# Substitutions in a minibinder against a DUF3224 protein

The starting design is an 80-residue minibinder that lays its second and third helices across the strands of its target, a DUF3224 domain-containing protein from Actinomycetota.

Starting design: GKIALLELEVKLNEALQEYFAAKAEVEKGGSPLKQRESKNKLQAKFLDQIEKLLKEYKGKGVTEEEQEKAREDVMAKLNQ

Target: MKSPRRLTQALATVCATVLFTTTLASCGDPAEITTLQVDVLLESVAKKLHKIGPSDRSLYGSNHLIGVGTMADEKVDVEMQATVDYIAGSGEINGFITFTFDDGSVIGVRMVNGSAVAKTDTTSARFFSLLSVIDGTDGYIGIQGRGTFTGERIDAIGGAVQSRFVLRVER

Backbone model:
Amino acid sequence: MKSPRRLTQALATVCATVLFTTTLASCGDPAEITTLQVDVLLESVAKKLHKIGPSDRSLYGSNHLIGVGTMADEKVDVEMQATVDYIAGSGEINGFITFTFDDGSVIGVRMVNGSAVAKTDTTSARFFSLLSVIDGTDGYIGIQGRGTFTGERIDAIGGAVQSRFVLRVER
Amino acid sequence: GKIALLELEVKLNEALQEYFAAKAEVEKGGSPLKQRESKNKLQAKFLDQIEKLLKEYKGKGVTEEEQEKAREDVMAKLNQ
Repeated sequence: MKSPRRLTQALATVCATVLFTTTLASCGDPAEITTLQVDVLLESVAKKLHKIGPSDRSLYGSNHLIGVGTMADEKVDVEMQATVDYIAGSGEINGFITFTFDDGSVIGVRMVNGSAVAKTDTTSARFFSLLSVIDGTDGYIGIQGRGTFTGERIDAIGGAVQSRFVLRVER
Repeated sequence: GKIALLELEVKLNEALQEYFAAKAEVEKGGSPLKQRESKNKLQAKFLDQIEKLLKEYKGKGVTEEEQEKAREDVMAKLNQ
């Protein structure tokens, strides 16, 4: 009666171990990993925030932010389209970031598991997210990679976000 | 170099396990709103611990690139 579950778990464990070992043995010409980063002050150009339910502390909404920075020694326009789901200024963020270079080339990324964390004074917040590269144009066609977003807002919700984007990419 | 990076990686993983243990305790009771508030505070504590560790090991021969990769790797494990 109790035997079939243990056998099933043992087989699953062996399969997972084999897959992990196979992944570690992967060999080929190493892809060249390039780090692209920008520090940029993002300022909101449009936002909509809605109270949810009976509590003034629950907010849902969207925020569209823009800024200009330097990435790979090139001027880059940075645009974030995000949604937020806050309780007392903290909670999930989700969305997309577009990097547009002077020559018109574009890199697009999406947030993965983004978070906003209100500081003790409850006015300001810190932000972090993993990033996954979606696609690129022109010289970035075929770009792949991952990265991180970190940020800080010193003003109330909707204020500017001092941001750092770091992408580790290949093409 | 490699010894310091391995030590950093161990300490980052320990902070992550402490976070998961505390999160599991928060999830045992309380209202959904209270649980979300408590989890947000735990995440703030975890993020503070990560940045403190990264700063500490910068002077011990861990390069900026190694630190960014370590940050990415530990943050990727939050969903596991």

On helix 2, binder R36, E37 and D48 form salt bridges with target D85, R57 and R126, respectively. On helix 3, binder E64, E68 and E72 meet target arginines, while binder M75 rests on target F128 and L130. All structures and binding outcomes here are predictions, untested by experiment.

Each round alters the current lead, the best binder so far, and is compared with it.

## L to M at position 33, E to G at position 37, E to F at position 72

How do these substitutions fare together? They are expected to hurt. In the starting design, binder L33 touches target I87, E37 pairs with target R57, and E72 pairs with target R146 and R168. The variant cannot be placed reliably. Removing the acids may be responsible, but no substitution is isolated.

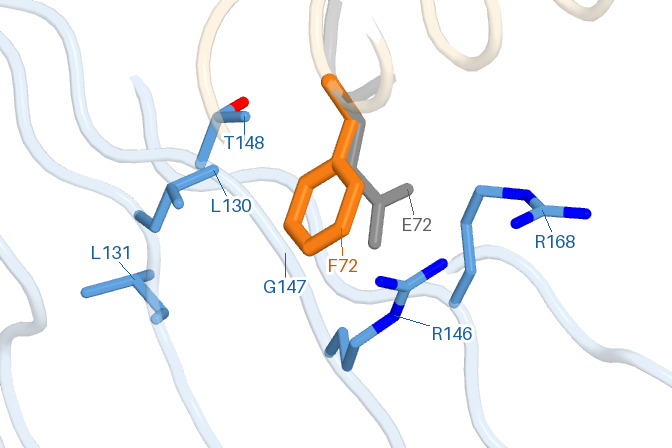
E to F at position 72, overlaid on the earlier pose, with the old side chain gray, the new one orange, and target residues including R146 and R168 blue. Throughout, dashed lines are the polar contacts of just the one model drawn; some don't hold up in repeat predictions, and the text doesn't count them.

## D to E at position 73

What does a longer acid on helix 3 do? Computed binding stays about level, and the starting design remains the current lead. Binder D73 only grazes target R146, and E73 finds no lasting partner.

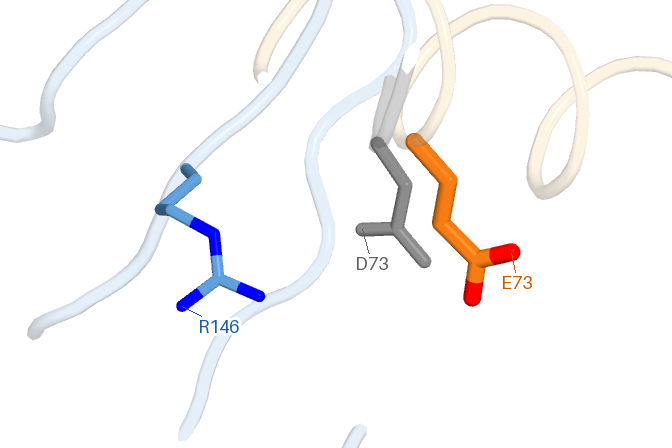
D to E at position 73, beside target R146.

## M to L at position 75

Does trading one hydrophobic side chain for another matter? It brings a large predicted gain and becomes the current lead. Binder M75 lies against target F128 and L130, whereas L75 contacts target S129 and L130 and makes a backbone hydrogen bond to target N113. The shorter, branched leucine may let helix 3 settle more snugly.

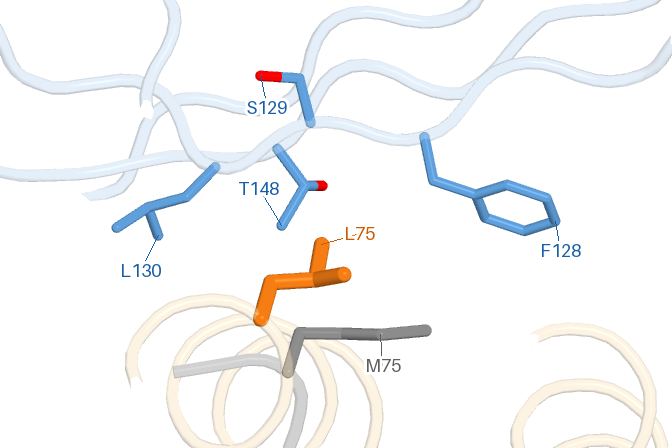
M to L at position 75, with target F128, S129 and L130.

## R to K at position 36

How does lysine compare with arginine here? Computed binding drops sharply, so R36 stays. Lysine keeps the salt bridge to target D85 and the packing against target I87, but loses a hydrogen bond to the D85 backbone. Some helix 3 contacts also disappear, suggesting that charge alone does not seat the binder.

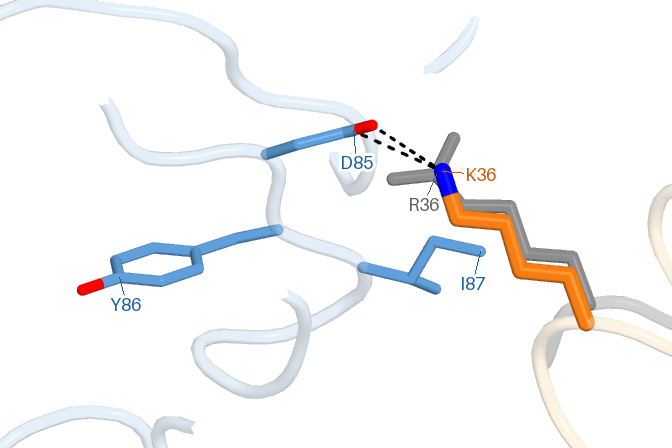
R to K at position 36, near target D85 and I87.

## E to A at position 37

What follows from trimming this glutamate? A large predicted loss follows, and E37 is retained. It pairs with target R57 and leans on target I87, while the alanine variant has no dependable placement. The charge and reach of glutamate probably help anchor helix 2.

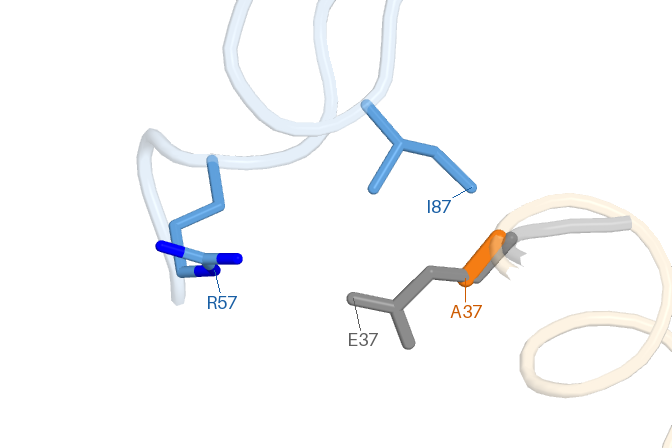
E to A at position 37, with target R57 and I87.

## D to L at position 48

How does leucine do in place of an acid? It is expected to help, and it joins the current lead. The salt bridge from binder D48 to target R126 gives way to packing against target V117 and R126. Valine and the carbon stretch of arginine plausibly offer a surface better suited to a nonpolar partner.

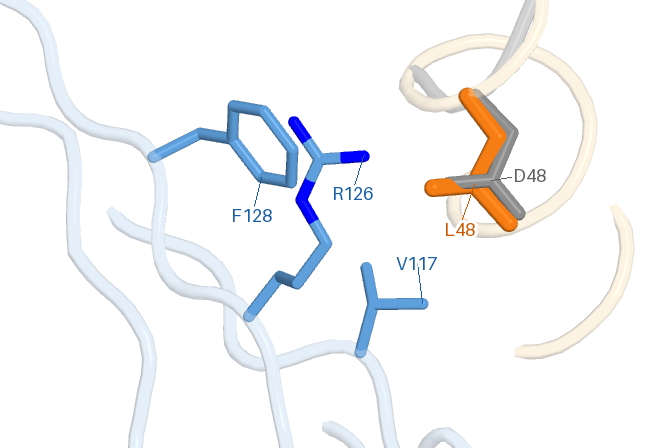
D to L at position 48, with the old binder overlaid on the new pose near target V117 and R126.

## E to R at position 68

What happens when this charge is reversed? Computed binding falls steeply, and E68 stays. The glutamate hydrogen-bonds to target T148 and touches target V166, but the variant's position is uncertain. Repulsion from nearby target R164 is a likely cause.

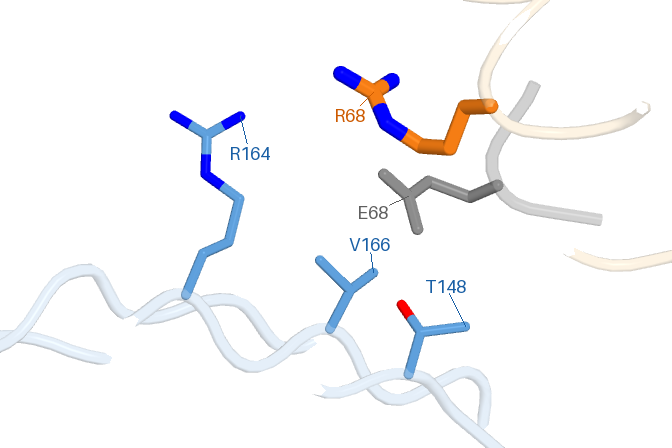
E to R at position 68, with target T148, R164 and V166.

## N to Q at position 13, E to D at position 64, E to D at position 72

What comes of changing lengths while keeping charges? The set is expected to hurt badly and is dropped. Binder N13 lacks a steady target partner, but E64 pairs with target R164, and E72 with target R146 and R168. No trustworthy arrangement emerges for the variant. The shorter acids may fall short of these arginines, though the effects cannot be separated.

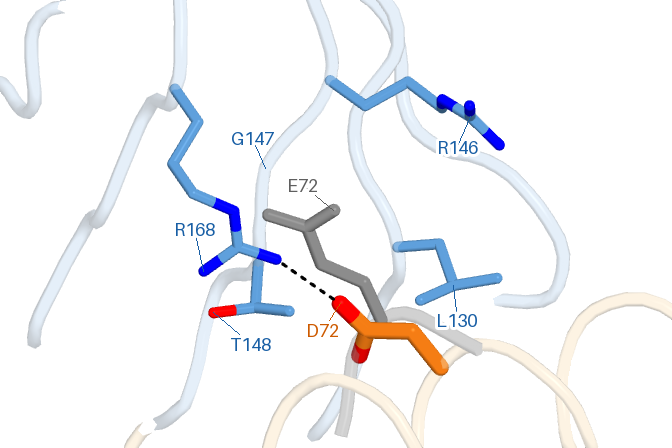
E to D at position 72, near target R146, T148 and R168.

## R to L at position 71, D to H at position 73, L to F at position 75

How does helix 3 take these substitutions? The predicted loss is large, leaving the current lead unchanged. Beforehand, binder R71 touches target T148, D73 now pairs with target R146, and L75 nestles against target S129, L130 and T148. Crowding by phenylalanine or a lost salt bridge could contribute, but the variant is placed too uncertainly to tell.

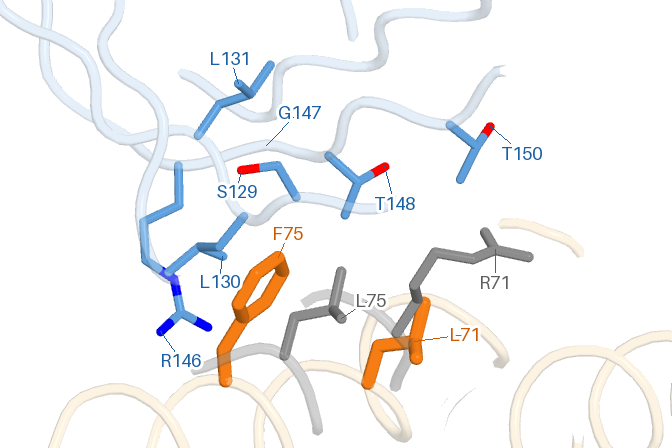
L to F at position 75 and R to L at position 71, overlaid on the earlier pose near target L130 and T148.

## L to V at position 6, R to N at position 36, Q to M at position 43

Where does this round take computed binding? It goes far down, and nothing is kept. Binder position 6 has no stable target contact either way. N36 gives up the salt bridge to target D85 and merely brushes target I87, while M43 loses the hydrogen bond to target S115. Either loss may matter, and binder L75 also sheds contacts.

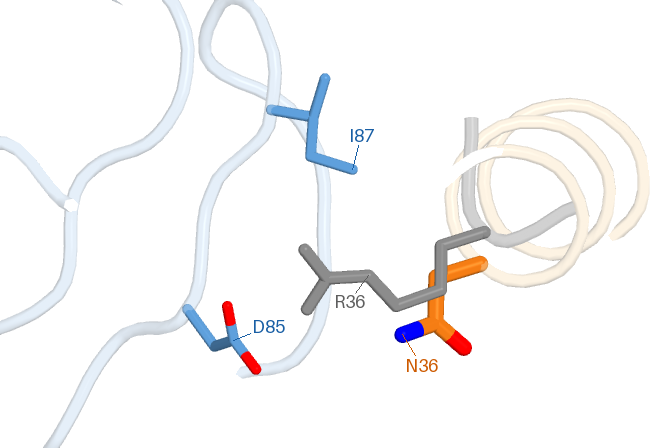
R to N at position 36, with target D85 and I87.

## L to Y at position 33

Does an aromatic ring make a difference here? Predicted binding is essentially unchanged, so L33 remains. Both side chains rest on target I87, and tyrosine adds a hydrogen bond to target S55. That bond may only repay the cost of displacing water.

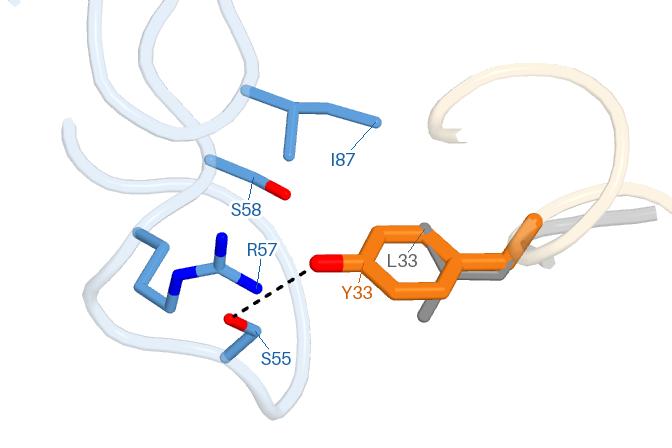
L to Y at position 33, near target S55 and I87.

## A to E at position 44, E to R at position 64, L to D at position 75

What do these new charges do? They produce a heavy predicted loss and are discarded. In the current lead, binder A44 touches target V117, E64 pairs with target R164, and L75 sits against target L130. The variant has no well-defined pose. Acids on nonpolar surfaces and arginine facing arginine are both plausible causes.

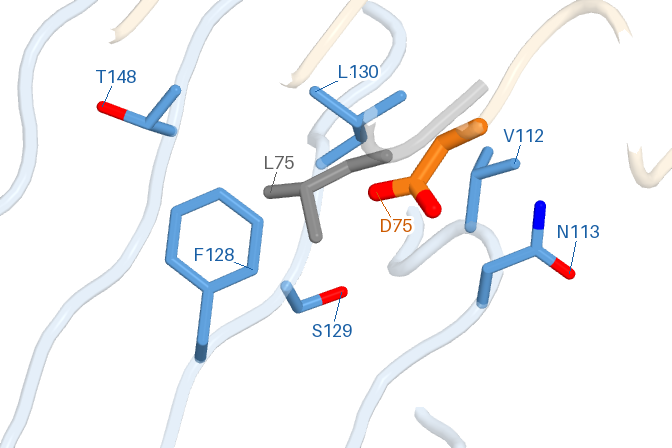
L to D at position 75, with target N113, F128 and L130.

## Q to R at position 43, I to M at position 50, K to I at position 69

How does this combination compare? Computed binding goes up, and all three substitutions enter the current lead. Binder R43 keeps the hydrogen bond to target S115, adding a salt bridge to target E92 and a hydrogen bond to the target N113 backbone. M50 reaches target F128, where I50 has no steady contact, and I69 touches target R168 as K69 does. The new contacts suggest contributions from positions 43 and 50, but the credit belongs to the set.

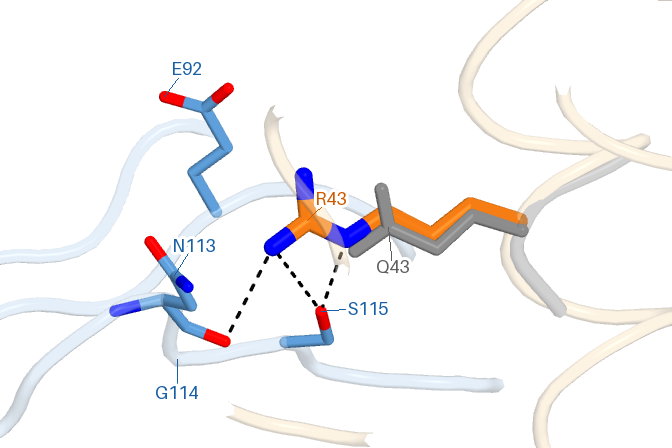
Q to R at position 43, with target E92, N113 and S115.

## N to K at position 40

What does another positive charge on helix 2 do? It is expected to hurt, so N40 stays. Asparagine hydrogen-bonds to the backbone of target S90, whereas lysine bonds to that of target D85 and touches target I87 and G91. Salt bridges form elsewhere, but binder R43 loses target E92, L48 loses target R126, and E68 loses target T148. The rearrangement apparently costs more than it returns.

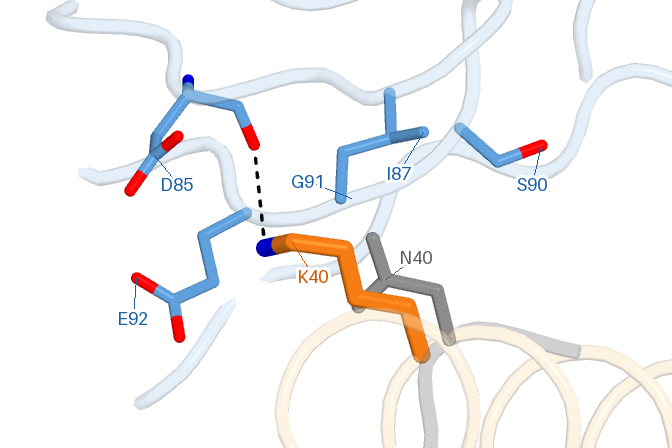
N to K at position 40, near target D85, S90 and E92.

## E to H at position 51

How does histidine fare in place of glutamate? The result is a large predicted loss, and E51 is kept. Binder E51 lies against target F128, while the variant cannot be positioned with confidence. That contact does not explain so large an effect.

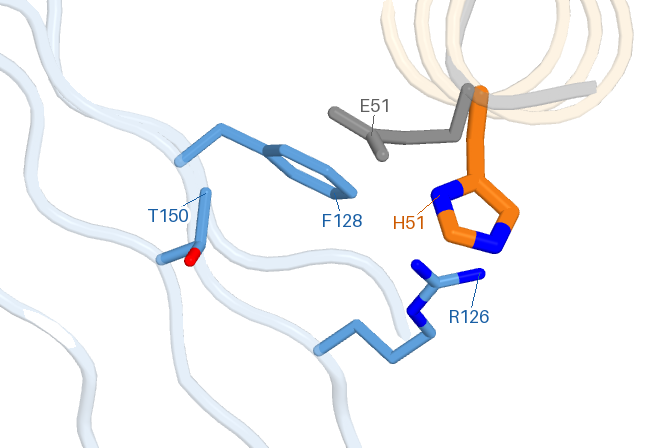
E to H at position 51, overlaid on the earlier pose near target R126 and F128.

## What the target wants from a binder

The best design overall carries M to L at position 75, D to L at position 48, Q to R at position 43, I to M at position 50 and K to I at position 69. Its computed binding is far above that of the start, and its interface is confidently modelled.

Final design: GKIALLELEVKLNEALQEYFAAKAEVEKGGSPLKQRESKNKLRAKFLLQMEKLLKEYKGKGVTEEEQEIAREDVLAKLNQ

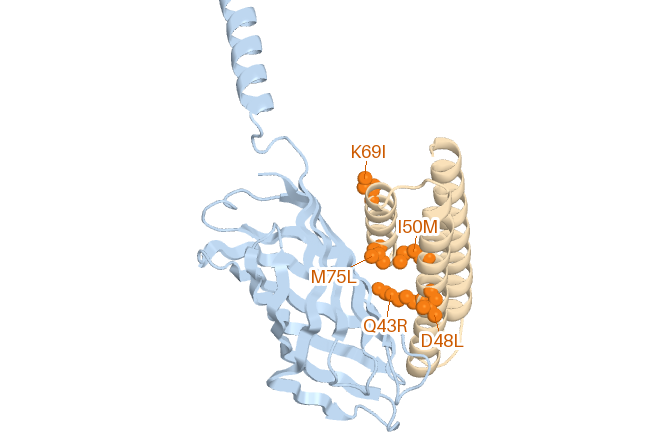
The final complex, with the target pale blue, the binder pale orange and side chains that differ from the start as orange spheres.

On binder helix 2, the predictions favor arginine at 36 facing target D85, glutamate at 37 facing target R57, and asparagine over lysine at 40. Leucine at 48 suits the surface around target V117 and R126, and glutamate is preferred to histidine at 51. Arginine at 43, methionine at 50 and helix 3's isoleucine at 69 are supported only as a group.

On helix 3, the predictions favor leucine at 75 against target L130 and glutamate at 68 near target T148. Glutamates at 64 and 72 also appear to suit the target's arginines, although that evidence comes from combined substitutions.

The predictions argue against shortening binder R36 or E37 and against reversing the charge of E68. Less directly, they disfavor shorter acids at 64 and 72, and an aromatic or acidic side chain at 75.